# A nanobody against a bacterial acylphosphatase

The starting design is a 122-residue nanobody that lies across two helices of a bacterial acylphosphatase and reaches a strand beside them. Nothing here was measured: every structure and every effect on binding comes from computational prediction.

Target sequence: MADREAHVIVSGRVQGVWFRASTKEAADRVGARGWVRNLPDGRVEALIQGSEEQVRAVIDFMKVGPPGARVEDIQVVWKEPDQVYDSFSITYA

Starting nanobody: QVQLQESGGGLVQAGDSLRLSCTTSGSTSGILTDGWFRQAPGEEREFGASIFWIDLTFYADSVKGRFTISRDNAKNTVYLQMNSLKAEDTAVYYCAAFEGFSIDDGRPRTYWGQGTQVTVSS

Predicted complex (target, then binder):
Amino acid sequence: MADREAHVIVSGRVQGVWFRASTKEAADRVGARGWVRNLPDGRVEALIQGSEEQVRAVIDFMKVGPPGARVEDIQVVWKEPDQVYDSFSITYA
Amino acid sequence: QVQLQESGGGLVQAGDSLRLSCTTSGSTSGILTDGWFRQAPGEEREFGASIFWIDLTFYADSVKGRFTISRDNAKNTVYLQMNSLKAEDTAVYYCAAFEGFSIDDGRPRTYWGQGTQVTVSS
């Protein structure tokens, strides 16, 4: 199954604002898989797998974030999946 | 390039319902999220509800279960159905539209309406 995969990092007021939980909810809603986590430097990092449409939907959510967030920058790198995830989870660094 | 117009505000009694509308015009293709915020006299503007283009919704705890946000894409209109209104819901209600990263400067943009007054009397 040839899924698409994106590695995403967002910067700004993105920690302590329910960003990870909201990203998981968005991913679950559209059927995307992967993970999201807080980075020690204050950024949020995600790896998103699914159809191009599913991955783009989660990326689009992350451009705005939940109501308490202020996303100031987003970095997206598309790459080939080297493993398959069966769910979307919050992970910890 | 995005303009928002609220309507539907007014004076109502505690326990009543009211539906606010927000009509969007202009270049709307970049809008990812619409929302409603409110501001009582002397207070900061606070979040009420939001809806993403994938129909994911968020609500402030103070309105959850009483307010419902919805969208009619054919009319470019977002609604806020407000039930079981209380005196503390008295505020100016603003609709907002959130564009991801603007083509002009690469930064997130928020567009605001002019606001509509909701007054809930006891």

Residues are numbered sequentially along each chain, rather than by an antibody convention.

CDR2 supplies much of the interface. Its F52, I54, L56 and F58 cover a largely nonpolar patch that includes the target's A26, V30, F61 and V64. Binder W53 rests on target A57 and D60, and the backbone of binder D55 forms a hydrogen bond with target R29. L32 of CDR1 and F98 of CDR3 also meet target V64, while framework F47 touches target P67. Farther along, F101 of CDR3 lies against target strand residues E72, D73 and I74.

Each step makes substitutions in the binder and is compared with the parent sequence, the best design up to that point.

## Contacts around the two helices

Step 1 is T33→L, in CDR1, which gives a poorer predicted binder. The threonine only grazes target V64, and with leucine the complex cannot be modelled with confidence. A larger hydrophobic group might have extended that contact, but there is probably too little room for it. T33 stays.

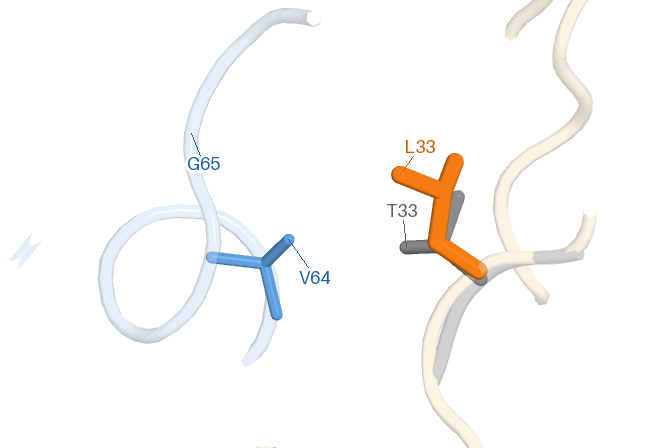
T33→L near target V64 and G65, with the old side chain in gray, the new one in orange and target residues in blue. Only one of the repeated predictions is pictured each time, with dashes for its possible hydrogen bonds; the description keeps to bonds found in a majority of the models.

Step 2 combines F52→I and F101→I, and predicted affinity falls sharply. In the parent, F52 lies on target F61 and V64, and F101 on the strand. The variant has no reliable pose. Isoleucine keeps the nonpolar character but gives up the broad face of a ring, and this pair cannot show at which site that matters. Neither substitution is retained.

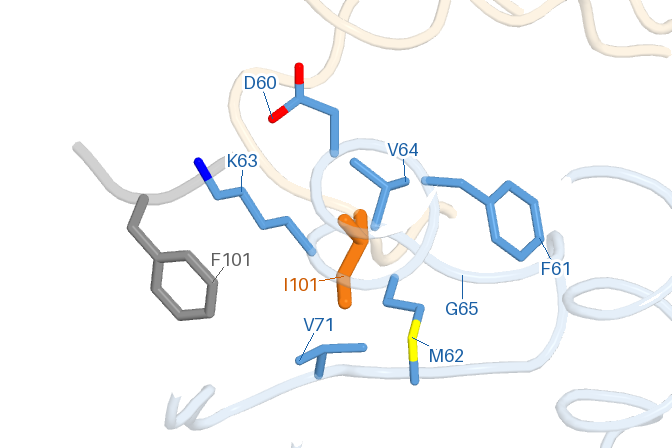
F101→I near target K63, V64 and V71, with the variant superposed on the parent's pose.

In step 3, I54→M is paired with G100→S, and the modelled interaction gets much weaker. I54 normally nestles against target A26 and V30, while G100 of CDR3 brushes target K63 and V64. The variant's placement is uncertain. Either a reshaped hydrophobic contact or a side chain added to a closely approaching loop could be responsible, and the parent stands.

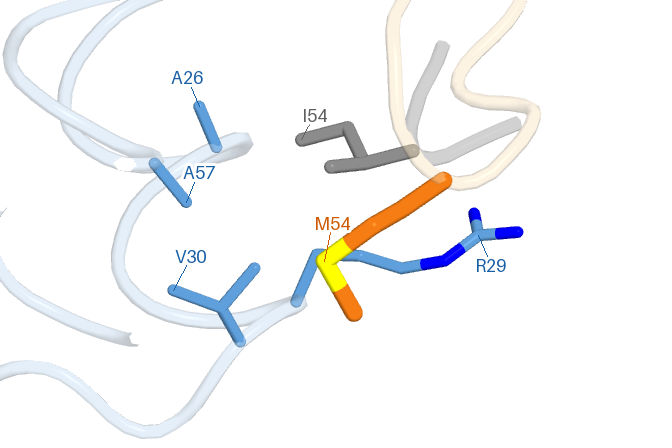
I54→M among target A26, R29, V30 and A57, with the variant overlaid on the parent's pose.

Step 4, L32→A, lowers predicted affinity. The leucine spans target D60, K63 and V64, where it can cover both the valine and the hydrocarbon part of the lysine. Alanine yields no dependable pose, plausibly because a methyl group cannot reach across that surface. L32 is kept.

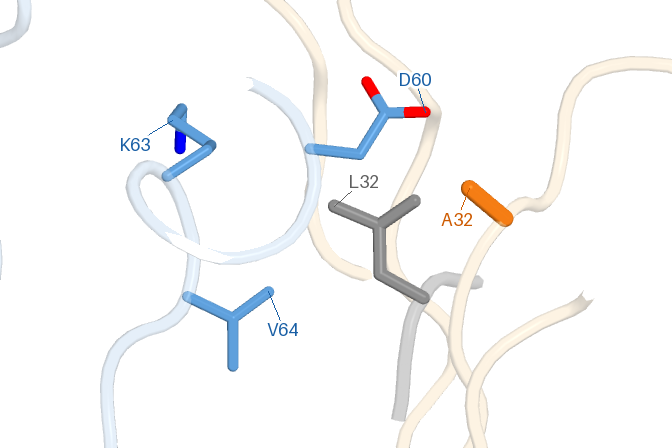
L32→A beside target D60, K63 and V64.

With F52→K and F58→M in step 5, the modelled interface deteriorates severely. Both original rings touch target F61, and F58 also reaches target S22 and P67. No convincing arrangement emerges for the variant. A charge on a nonpolar patch is likely to be costly, as is exchanging a rigid ring for a flexible chain, but the two effects cannot be separated. Both phenylalanines remain.

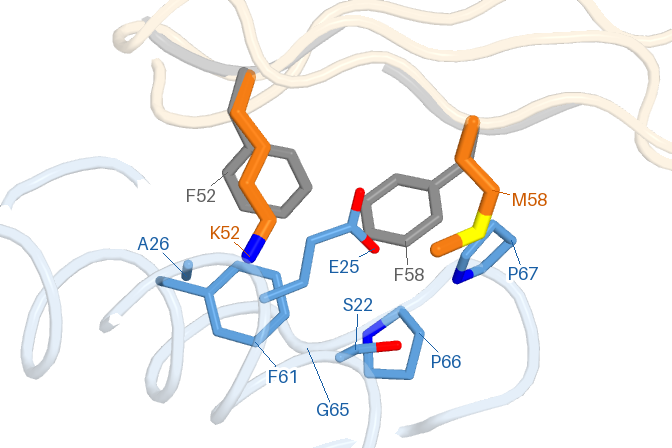
F52→K and F58→M near target S22, F61 and P67, with the variant placed on the parent's pose.

Step 6 makes I54→M alone, and the result is a far poorer predicted binder. The fit against target A26 and V30 gives way to an uncertain pose, so this substitution is enough to explain step 3 without G100→S. Methionine is hydrophobic and similar in size to isoleucine, which suggests that the site is sensitive to shape. I54 stays.

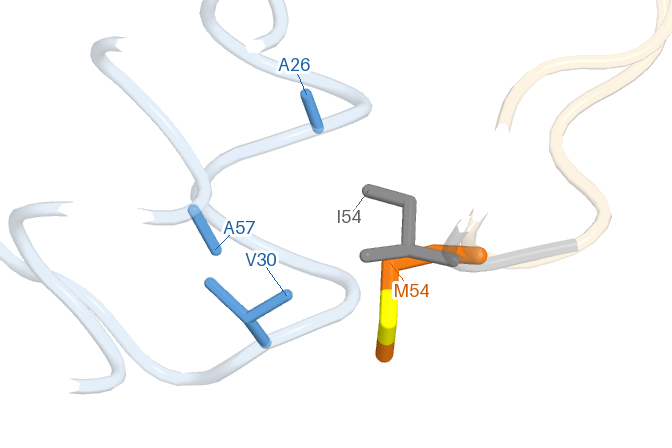
I54→M beside target A26, V30 and A57.

Step 7 introduces T33→A, and predicted affinity rises substantially. The threonine's faint contact with target V64 disappears, and alanine makes no persistent contact of its own. Elsewhere, binder W53 gains a hydrogen bond to target D60. Taken with the leucine result, this suggests that a small residue at 33 lets the neighbouring loops settle more favorably. The variant becomes the parent sequence.

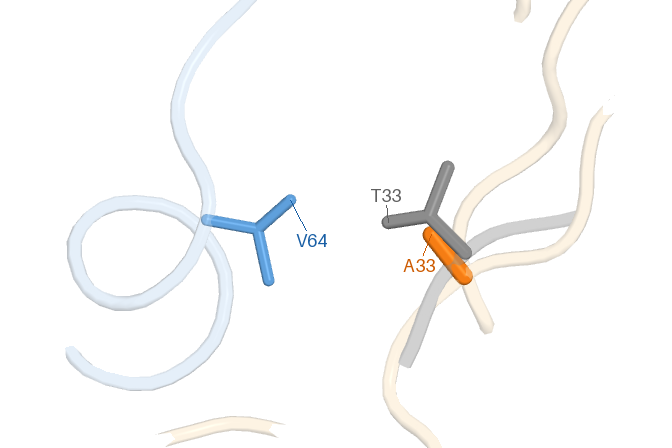
T33→A near target V64.

Step 8 is I54→V, for which predicted affinity is much lower. Valine is only one carbon smaller, yet it loses the packing on target A26 and V30 and merely skims target A57. Binder W53 also stops packing on target D60, and binder F58 on target P67. Since both methionine and valine fare badly, isoleucine's combination of branching and reach appears to seat the whole of CDR2. It is retained.

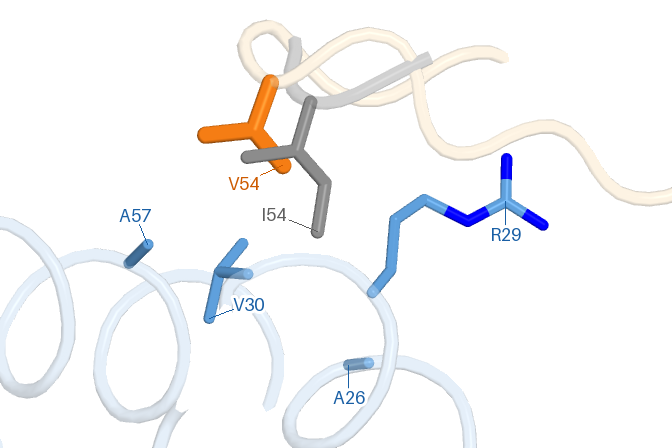
I54→V among target A26, R29, V30 and A57.

Step 9 joins F52→S with I54→T, and the modelled interaction weakens greatly. Two hydrophobic side chains, one on target F61 and V64 and the other on target A26 and V30, give way to small hydroxyl-bearing ones, and the pose becomes unreliable. Loss of nonpolar cover is a reasonable explanation, though the share of each site is unknown. The parent is unchanged.

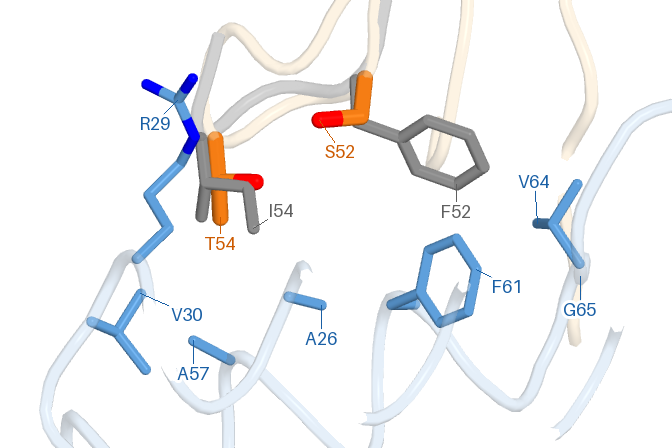
F52→S and I54→T near target A26, V30, F61 and V64, with the variant superposed on the parent's pose.

In step 10, W53→R and D55→G together make a better predicted binder. The tryptophan packs on target A57 and D60 and hydrogen-bonds to the latter, whereas the arginine has no lasting target contact. Position 55 only grazes target R29, in both this parent and the variant. The contacts do not explain the gain, although they show that the tryptophan's hydrogen bond can be spared. Glycine may ease the CDR2 turn, but neither substitution is tested alone. Both are carried forward.

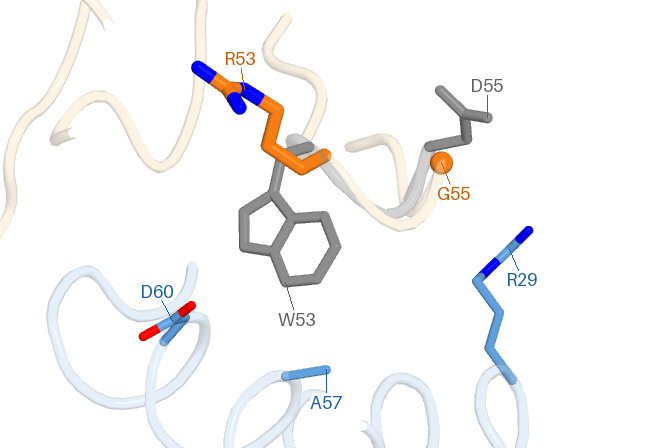
W53→R and D55→G near target R29, A57 and D60.

## CDR3 and the target strand

Step 11 brings F101→I together with R109→T, and the modelled interface improves. In this parent, F101 contacts target K63, E72, D73 and I74. Isoleucine keeps all four, adds target V71, and forms a backbone-to-backbone hydrogen bond with K63, although binder F98 loses its packing on target V64. Position 109 has no regular contact before or after.

The more compact side chain may let the loop draw closer, but an indirect contribution from T109 cannot be excluded. The result also makes F52→I the likelier cause of the loss in step 2, allowing for the different parent. Both substitutions enter the parent sequence.

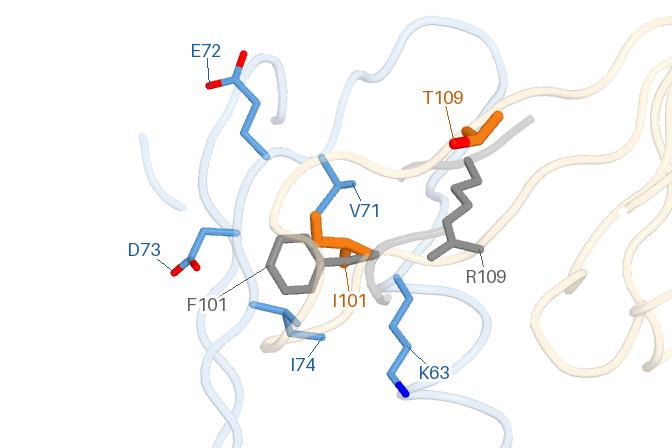
F101→I and R109→T, shown with target K63, V71, E72, D73 and I74.

With G100→T in step 12, predicted affinity drops steeply. Glycine lightly touches target K63 and V64, and threonine only K63. Binder F98 regains V64, but I101 loses both its backbone hydrogen bond to K63 and its packing on target E72. Glycine probably permits a close approach or a backbone conformation that a branched residue cannot match. G100 stays.

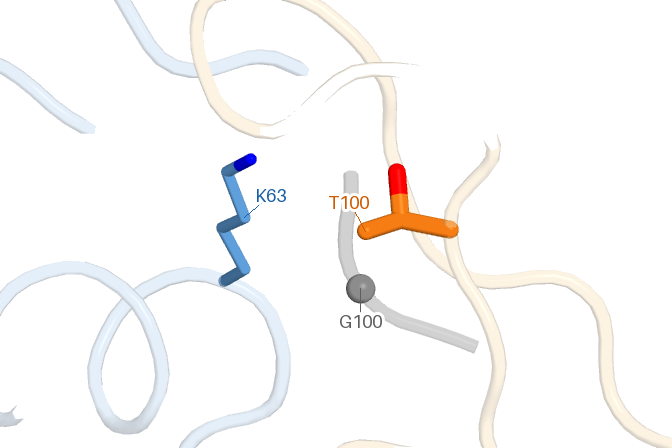
G100→T near target K63, with the parent binder overlaid on the variant's pose.

Step 13 pairs D105→T with P108→L, and the modelled interaction gets stronger. Position 105 remains without a stable target contact. Where proline just brushes target V71, leucine packs on target R70, presumably along the hydrocarbon stretch of the arginine. Binder F98 again meets target V64, and binder I103 gains packing on target I74. CDR3 thus engages more surface, though the credit belongs to the pair. This variant is the new parent sequence.

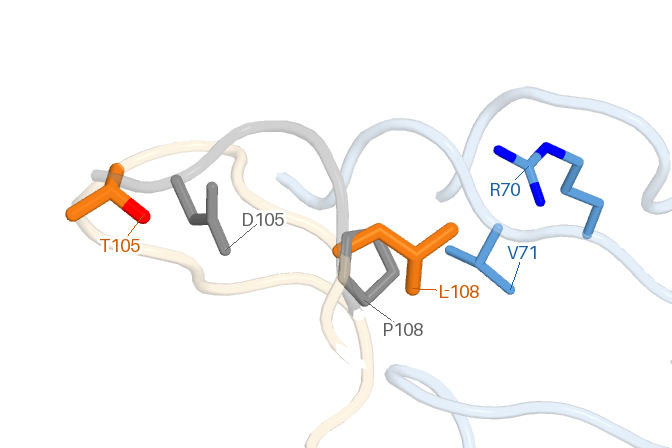
D105→T and P108→L, shown with target R70 and V71.

Step 14, I101→Q, gives a poorer predicted binder. Isoleucine's backbone hydrogen bond and its packing along target V71 to I74 are lost, leaving glutamine with a glancing touch on target K63. Binder L108 picks up target V64, but F98 loses that contact and I103 leaves target I74 and V76. Despite the charged target residues nearby, position 101 seems to need a hydrophobic side chain, such as phenylalanine or isoleucine, to hold the loop down. I101 is kept.

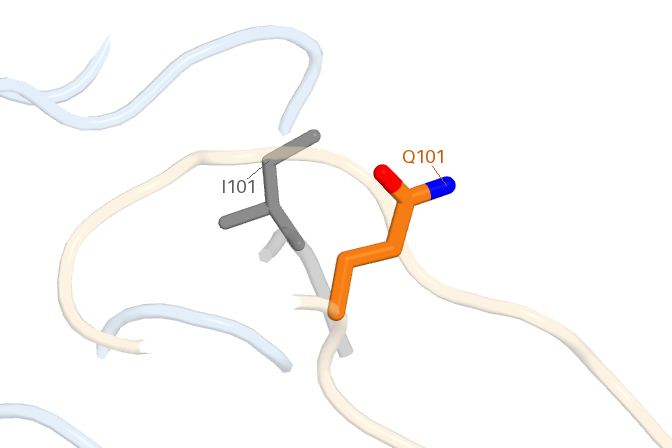
I101→Q, with the parent binder superposed on the variant's pose.

## Leucine contacts on the helices and loop

Step 15 makes L32→F and L108→Q, and predicted affinity is far lower. The parent's leucines cover target D60, K63 and V64 at one site and target R70 at the other. The variant cannot be placed with confidence. A ring may crowd position 32, just as alanine may underfill it, or glutamine may weaken the packing on R70. Both leucines remain.

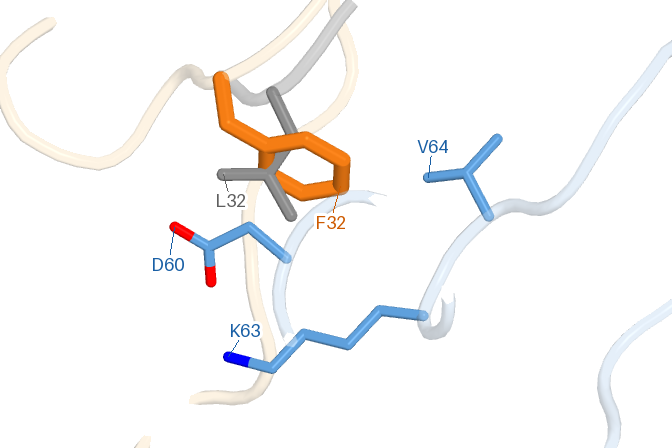
L32→F beside target D60, K63 and V64.

In step 16, L56→D accompanies L108→N, and the modelled interface deteriorates markedly. L56 lies on target E25, A26 and F61, and L108 on target R70. With both replaced, no trustworthy pose is found. Aspartate would bring a negative charge next to E25 and onto nonpolar surface, a plausible penalty, but asparagine may contribute too. Neither is adopted.

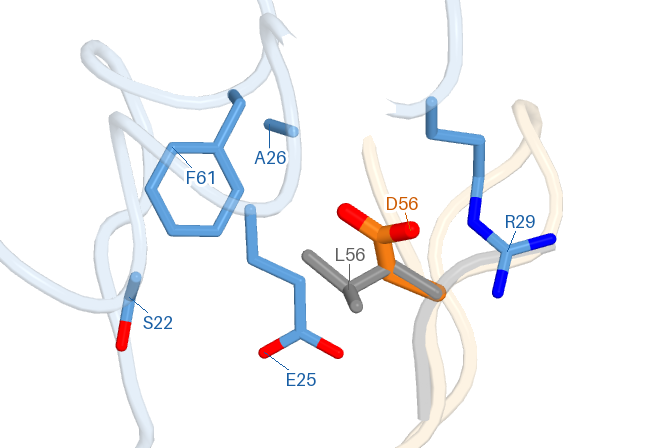
L56→D near target E25, A26 and F61, with the variant placed on the parent's pose.

## The assembled interface

The best design overall is the one from step 13, carrying T33→A, W53→R, D55→G, F101→I, D105→T, P108→L and R109→T. It is a far better predicted binder than the starting design, and its interface is modelled with confidence.

Final nanobody: QVQLQESGGGLVQAGDSLRLSCTTSGSTSGILADGWFRQAPGEEREFGASIFRIGLTFYADSVKGRFTISRDNAKNTVYLQMNSLKAEDTAVYYCAAFEGISIDTGRLTTYWGQGTQVTVSS

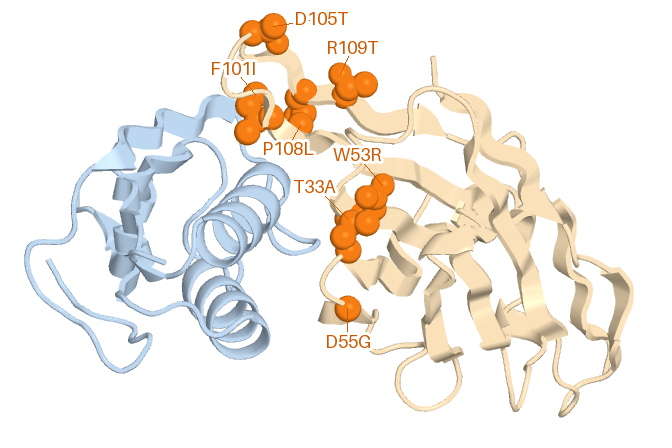
The final complex, with the target in pale blue, the binder in pale orange and side chains that differ from the start as orange spheres.

On the target's helices, the predictions favor closely fitted hydrophobic cover. Binder position 54 calls for isoleucine against target A26, R29 and V30, and position 32 does better with leucine than alanine over target D60, K63 and V64. Binder F52, L56 and F58 surround target F61 and are best preserved, although each was changed only in combination. Binder F47 on target P67 and F98 on target V64 complete this face but were never varied.

Along the strand, the predictions favor a hydrophobic residue at binder position 101, with isoleucine packing on target V71 to I74 and its backbone bonded to target K63. Binder I103 extends the cover to target V76, and L108 reaches target R70. Small residues appear to support these contacts, namely alanine at binder position 33 and glycine at 100. The changes to avoid are added bulk at those two sites, even modest reshaping of I54, and polar or charged replacements for the binder's hydrophobic contacts around target F61 and along the strand.